Designing a minibinder against a RiboL-PSP-HEPN domain-containing protein

The target is a RiboL-PSP-HEPN domain-containing protein from Bacteroidota.

Target sequence: MIDSIGITTTIDELDVLYNSNPLQATYFSKLAVLELCGWLELTMDCIVNECANSKLSLQSNKDFFEKKVVDSTFGFHYDQHFRPMLMKLIGLIKLEQIESGLITSGELSILESHLGTLNQTRRRAAHTSIVGATVTYEAPSKIRQYLNTLFPILKKFETALQII

Starting binder sequence: GKWFFGLRRLDRGYNKDYILYLYIIANVASAKDPKEVERAIERLEKRVEDKELKKLVKKLKKLVKKYGGKGNLEELKKAALKALEEYQ

Predicted structure:
């Protein structure tokens, strides 16, 4: 089962460093983004692999899913990465059932928007700053707010996969 | 593992060496004794491919040896962070 304990601890520690080291503050903001994005990839992989391992009977199918679907998916965009893994796991008919509730609540739109913003920010954070470009990075406490919004939505996907 | 979520799959189209550089800075800044600095460098060193970053890692190891034997964590951090800032 997924949890947010490790990533929460990480972001909060980076926030302490951010506030106590103003000359290096930007580094800790970039690291908070990188850590959250890496956690999102691992967590999405975890959600789909746990379902595959519990629902599939043949080890060859479990290995195929992990190696050919999960390990070959690089990123955490909803439409480009997470949704295709879900579709390959349960098919579009069942995926539509999960998505319909999240569409009605507005949570799917929030998920897509937050993941899109984090993807853009990760790309900028992964590169050396270029002189003449105005780029600001949010404090790790703001990155913690992205986590707080995203985790409950990801938990709903996990719960729905257990029932389906 | 401390601050390693973002290192998974870093070799996929990003500036891996810059990202490793950021992780080295954070592990030095957060260290509570010289052994933590040493362990962090050794863990991250395994992933370093850039020749210049390898040279920086070697310099950081020498600083740990110089200041770690004296029990001077704050002097080690100051020297290590200065070396890291000069790298870029």
């Amino acid at each position: 089962m997924i949890d947010s304990i490790g990533i929460t601890t990480t972001i909060d520690e980076l926030d302490v460093l951010y506030n106590s080291n103003p000359l290096q503050a930007t580094y800790f903001s970039k690291l908070a983004v990188l850590e959250l994005c890496g956690w999102l990839e691992l967590t999405m992989d975890c959600i789909v692999n746990e379902c595959a391992n519990s629902k599939l009977s043949l080890q060859s199918n479990k290995d195929f899913f992990e190696k050919k679907v999960v390990d070959s998916t690089f990123g955490f965009h909803y439409d480009q990465h997470f949704r295709p893994m879900l579709m390959k796991l349960i098919g579009l008919i069942k995926l539509e059932q999960i998505e319909s509730g999240l569409i009605t609540s507005g949570e799917l739109s929030i998920l897509e928007s937050h993941l899109g913003t984090l993807n853009q920010t990760r790309r900028r954070a992964a590169h050396t700053s270029i002189v003449g470009a105005t780029v600001t990075y949010e404090a790790p406490s703001k990155i913690r707010q992205y986590l707080n919004t995203l985790f409950p939505i990801l938990k709903k996907f996990e719960t729905a996969l257990q029932i389906i | 593992g401390k601050w390693f979520f973002g290192l998974r799959r870093l070799d996929r189209g990003y500036n891996k060496d810059y990202i490793l550089y950021l992780y080295i800075i954070a592990n030095v800044a957060s260290a509570k004794d010289p052994k933590e600095v040493e362990r962090a460098i050794e863990r991250l060193e395994k992933r370093v491919e850039d020749k210049e970053l390898k040279k920086l890692v070697k310099k950081l190891k020498k600083l740990v040896k110089k200041y770690g034997g004296k029990g001077n964590l704050e002097e080690l951090k100051k020297a290590a962070l200065k070396a890291l800032e000069e790298y870029q």

Nothing here was measured in a laboratory; all structures and effects on binding are computed predictions.

1. The starting binder, our first template, receives Y14L and Y18F. Predicted affinity is essentially unchanged, so the template stays. In a binder loop, Tyr14 lies against target Arg122, Arg123 and Ala126, while leucine reaches only Ala126. In the binder's first helix, Phe18 still rests on target His127 and Thr128 but lacks the hydroxyl for tyrosine's hydrogen bond to target Lys30. That bond appears dispensable, although the substitutions could offset each other.

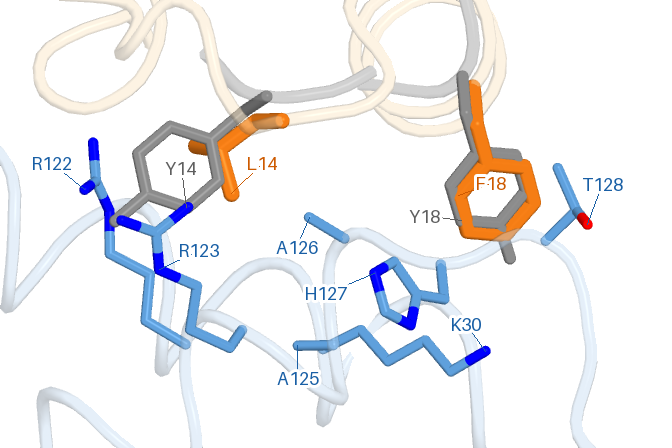
Y18F and Y14L near target Lys30, Arg122, Arg123 and Ala126 to Thr128, with old side chains gray, new ones orange and target residues blue. In every panel, a dashed line is a polar contact in that particular model; the discussion ignores those that don't recur across predictions.

2. The loop substitution F4L is predicted to strengthen binding, and the variant becomes the template. Both residues form a hydrogen bond to target Glu35 through the binder backbone, so the contacts do not explain the gain.

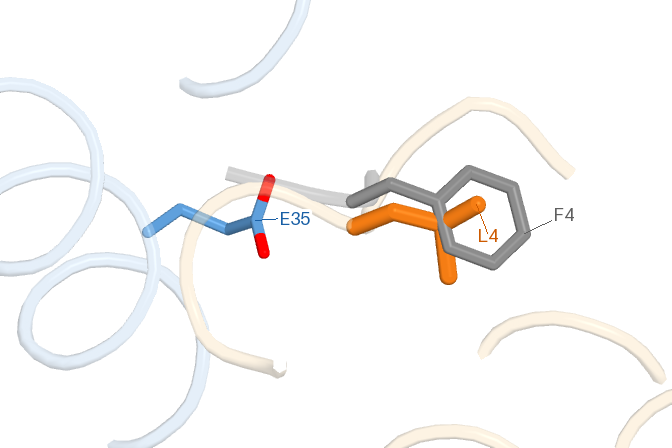
F4L beside target Glu35.

3. Q88N, at the binder's C terminus, leaves the prediction about level and is not kept. Glutamine only grazes target Tyr27 in this template, and the shorter asparagine makes no lasting contact. There seems to be little to lose.

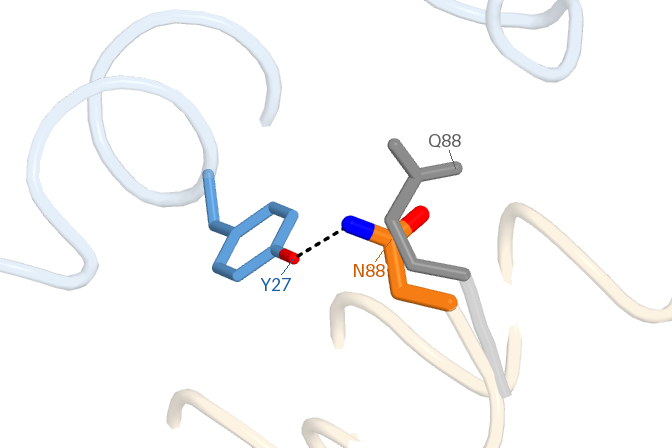
Q88N beside target Tyr27.

4. With Y23L in the first helix, predicted affinity hardly moves, and the template keeps tyrosine. Leucine preserves the nonpolar contact with target Leu31 but gives up packing and hydrogen bonding with target Glu35. Binder Arg9 also loses its hydrogen bond to the backbone of target Thr73. Covering Leu31 may be the more useful job of position 23.

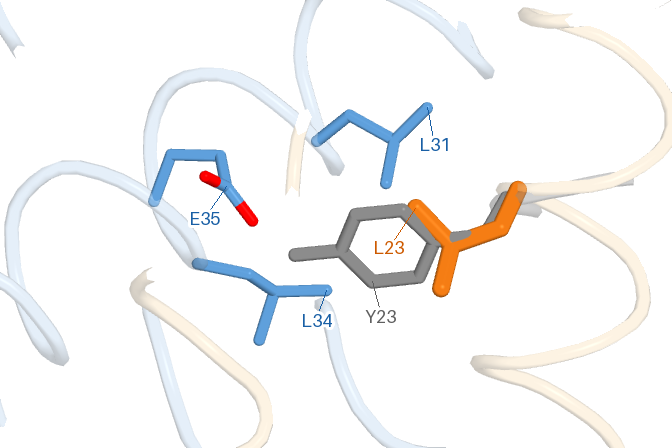
Y23L with target Leu31, Leu34 and Glu35.

5. N15D and L81H together come out ahead in the prediction and enter the template. Binder Asp15 retains the loop's main-chain hydrogen bond with target Ala126 and adds packing against target His127. In the fourth helix, binder His81 settles against target Gln24, which leucine only brushed. A polar ring plausibly suits that amide better, but neither substitution can be credited alone.

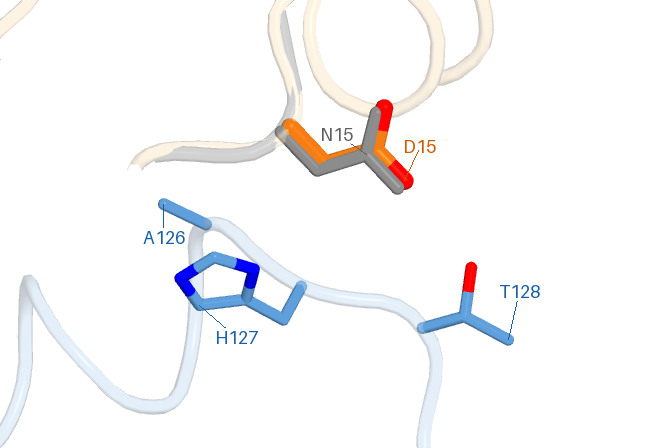
N15D with target Ala126, His127 and Thr128.

6. Combining D15S with Y18D gives a much poorer predicted binder, which is discarded. Binder Ser15 loses the main-chain bond to target Ala126 and most contact with His127. Binder Asp18 loses target Lys30 and merely skims His127 and Thr128, while binder Ile25 parts from target Phe28. Short polar side chains probably leave this patch uncovered, though this round cannot divide the cost between them.

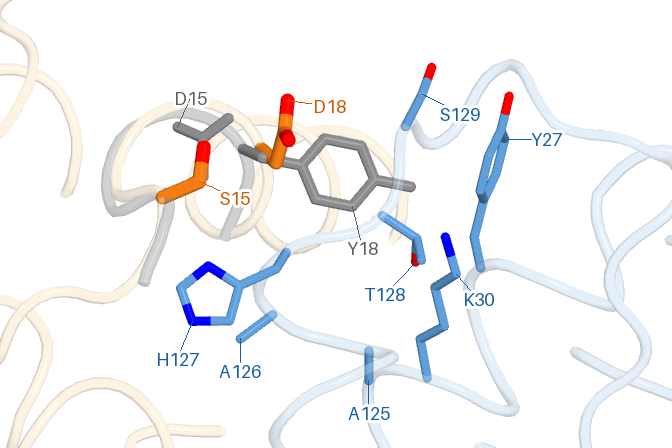
Y18D and D15S near target Tyr27, Lys30 and Ala125 to Ser129.

7. G6I and S30N are predicted to weaken binding and are not adopted. Binder Ile6 keeps its backbone bond to target Glu35 and adds contact with Leu34, while binder Asn30 meets target Leu17 as serine did. Elsewhere, binder Arg9 and Tyr18 gain packing, but Tyr14 and Asp15 lose their hold on target Ala126, and Asp15 also leaves target His127. Replacing flexible glycine with a branched residue may shift the loop, although S30N could contribute.

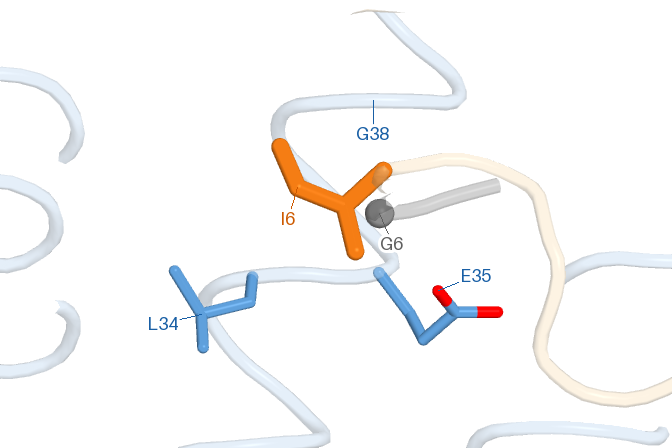
G6I with target Leu34, Glu35 and Gly38.

8. Y18S alone falls far behind in the prediction, so tyrosine stays. Serine touches target Thr128 and hydrogen bonds to its backbone and side chain, yet abandons target Lys30 and His127. Binder Ile25 again separates from target Phe28. New hydrogen bonds apparently cannot replace the broad packing surface of a ring.

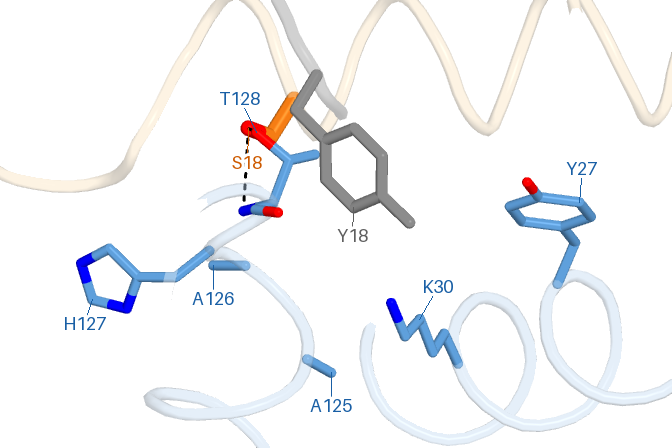
Y18S near target Lys30, His127 and Thr128.

9. Predicted affinity is lower with Y18W, and the template is unchanged. Tryptophan keeps tyrosine's packing partners and extends to target Tyr27 and Ala126, exchanging the hydrogen bond to target Lys30 for one to the backbone of Ala125. The contacts alone do not explain the decline; perhaps the larger ring fits less comfortably.

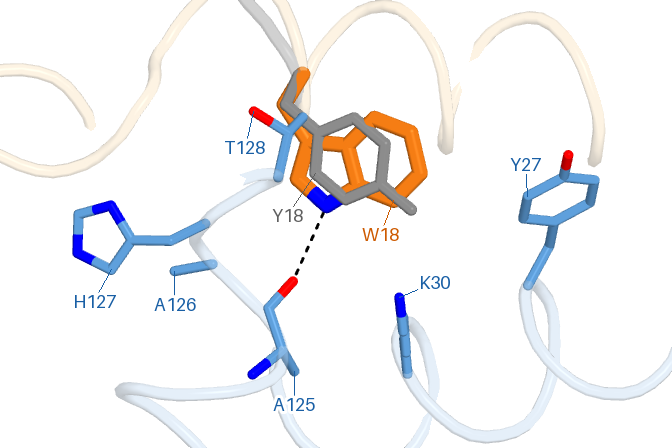
Y18W near target Tyr27, Lys30 and Ala125 to Thr128.

10. Y18M makes a poorer predicted binder and is set aside. Methionine lies against target Ala126 and His127 but misses Lys30 and Thr128. Together with the earlier rounds, this suggests that hydrophobicity is insufficient and that the site prefers a flat ring the size of tyrosine or phenylalanine.

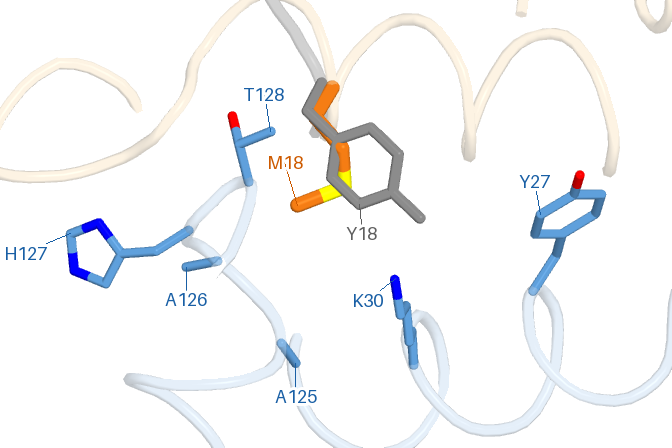
Y18M near target Lys30, Ala126, His127 and Thr128.

11. K2M, W3P and F5Y, all in the N-terminal loop, are together predicted to strengthen binding and are carried forward. Binder Met2 trades lysine's salt bridge with target Glu13 for packing on Thr10 and Leu14. Binder Pro3 retains target Thr10 but gives up tryptophan's reach to Leu14 and Leu17. Binder Tyr5 sits much as phenylalanine did, against target Ile7, Glu35, Gly38, Trp39 and Leu42, though without target Gly6. Binder Arg9 and Tyr18 gain packing on target Asp71 and Ala126 respectively, and binder Leu4 loses its backbone bond to target Glu35. Methionine may take over some of tryptophan's nonpolar role while proline stiffens the loop, but the individual effects are unresolved.

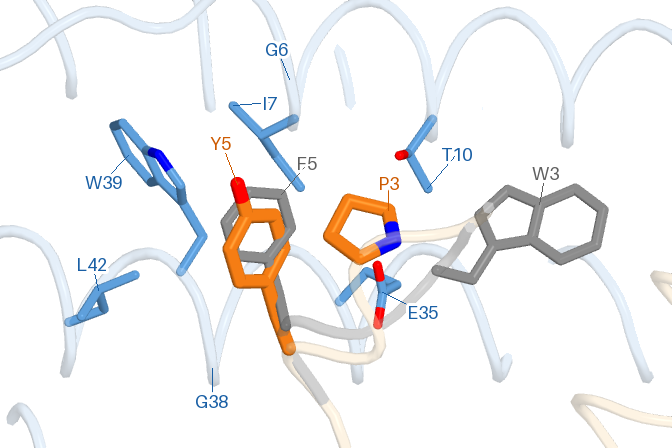
F5Y and W3P with target Ile7, Thr10, Glu35, Gly38, Trp39 and Leu42.

12. E85D, in the fourth helix, makes no appreciable difference to predicted binding and is left out. Neither acidic side chain holds a stable contact with the target in this template, which fits the neutral result.

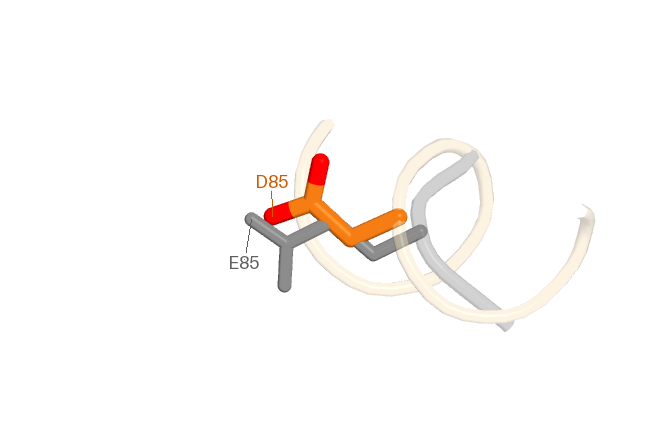
E85D, with no target residue near enough to be drawn.

13. The pair Y14K and A26N comes out behind in the prediction and is dropped. Binder Lys14 loses tyrosine's contacts with target Arg122, Arg123 and Ala126, possibly through repulsion by the arginines. In the first helix, binder Asn26 meets target Leu31 instead of Phe28, placing an amide on a hydrophobic surface. Although binder residues 3 to 5 gain contacts, Met2 leaves target Thr10 and Leu14, and binder Arg9 loses its salt bridge to target Asp45. Either substitution could be responsible.

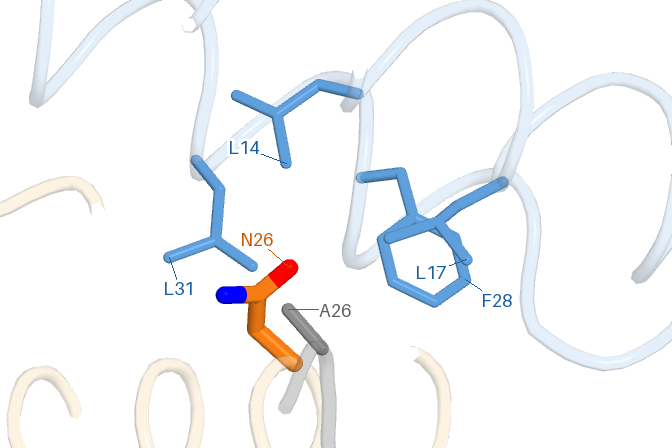
A26N with target Leu14, Leu17, Phe28 and Leu31.

14. L4F and H81L restore two starting residues. Predicted affinity is lower, and the template stands. Either residue at binder position 4 scarcely reaches target Glu35, whereas Leu81 forfeits histidine's contact with target Gln24. Binder Arg9 also loses packing on target Asp71, and binder Gln88 its hydrogen bond to target Tyr27. The result agrees with rounds 2 and 5 but does not isolate the value of histidine.

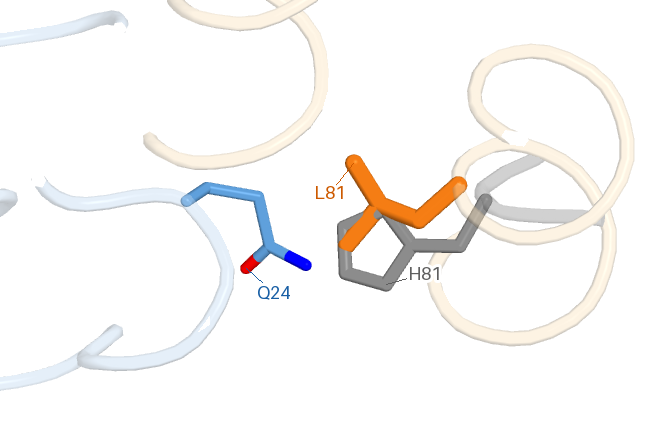
H81L beside target Gln24.

15. D11R, N27A and E85D finish about even with the template in the prediction, and none is retained. Binder positions 27 and 85 have no persistent target contact before or after. In the loop, binder Asp11 only grazed target Arg123, and arginine brings a like charge near Arg122 and Arg123. Any repulsion may be screened by solvent or offset by other changes.

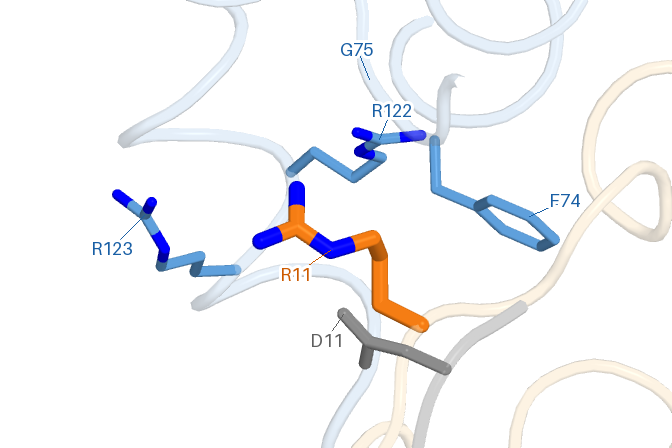
D11R near target Phe74, Gly75, Arg122 and Arg123.

16. Y18R is predicted to weaken binding greatly and is rejected. Arginine gives up tyrosine's hydrogen bond to target Lys30 and its surrounding packing, making only glancing contact with target Thr128 and Ser129. Binder Pro3 also leaves target Thr10. A flexible cation probably suits this site poorly, since it lacks the ring and shares the charge of Lys30.

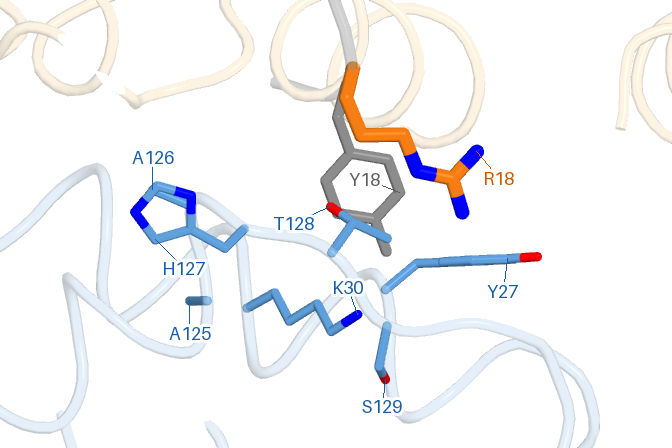
Y18R near target Tyr27, Lys30 and Ala125 to Ser129.

The best design overall is the template from round 11, carrying K2M, W3P, F4L, F5Y, N15D and L81H. It is a far better predicted binder than the start, and its interface is modelled with confidence.

Final binder sequence: GMPLYGLRRLDRGYDKDYILYLYIIANVASAKDPKEVERAIERLEKRVEDKELKKLVKKLKKLVKKYGGKGNLEELKKAAHKALEEYQ

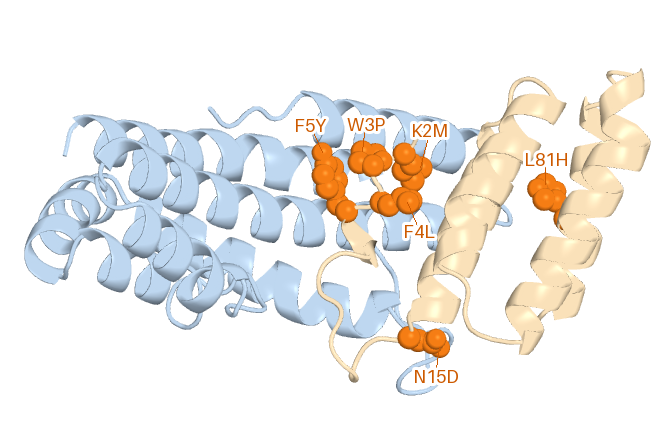
The final complex, with the target pale blue, the binder pale orange and side chains that differ from the start as orange spheres.

The predictions most clearly favor a six-membered aromatic ring at binder position 18, against target Lys30, His127 and Thr128. Tyrosine serves, and phenylalanine is tolerated alongside Y14L. They also favor Leu4, the group Met2, Pro3 and Tyr5, and the pair Asp15 and His81. Positions 14 and 23 appear to accept tyrosine or leucine, covering target Ala126 and Leu31 respectively.

Other parts of the modelled interface were never varied. Binder Arg8 and Arg9 supply positive charge to target Glu41, Asp45 and Asp71. Binder Ile19, Leu22, Ile25 and Ala29 present a nonpolar face to target Tyr27, Phe28, Leu31 and Leu34.

The predictions disfavor small or charged residues at binder position 18 and, less strongly, methionine or tryptophan. On the weaker evidence of paired substitutions, they also favor keeping binder Gly6, Ala26 and Ser30 and avoiding lysine at position 14.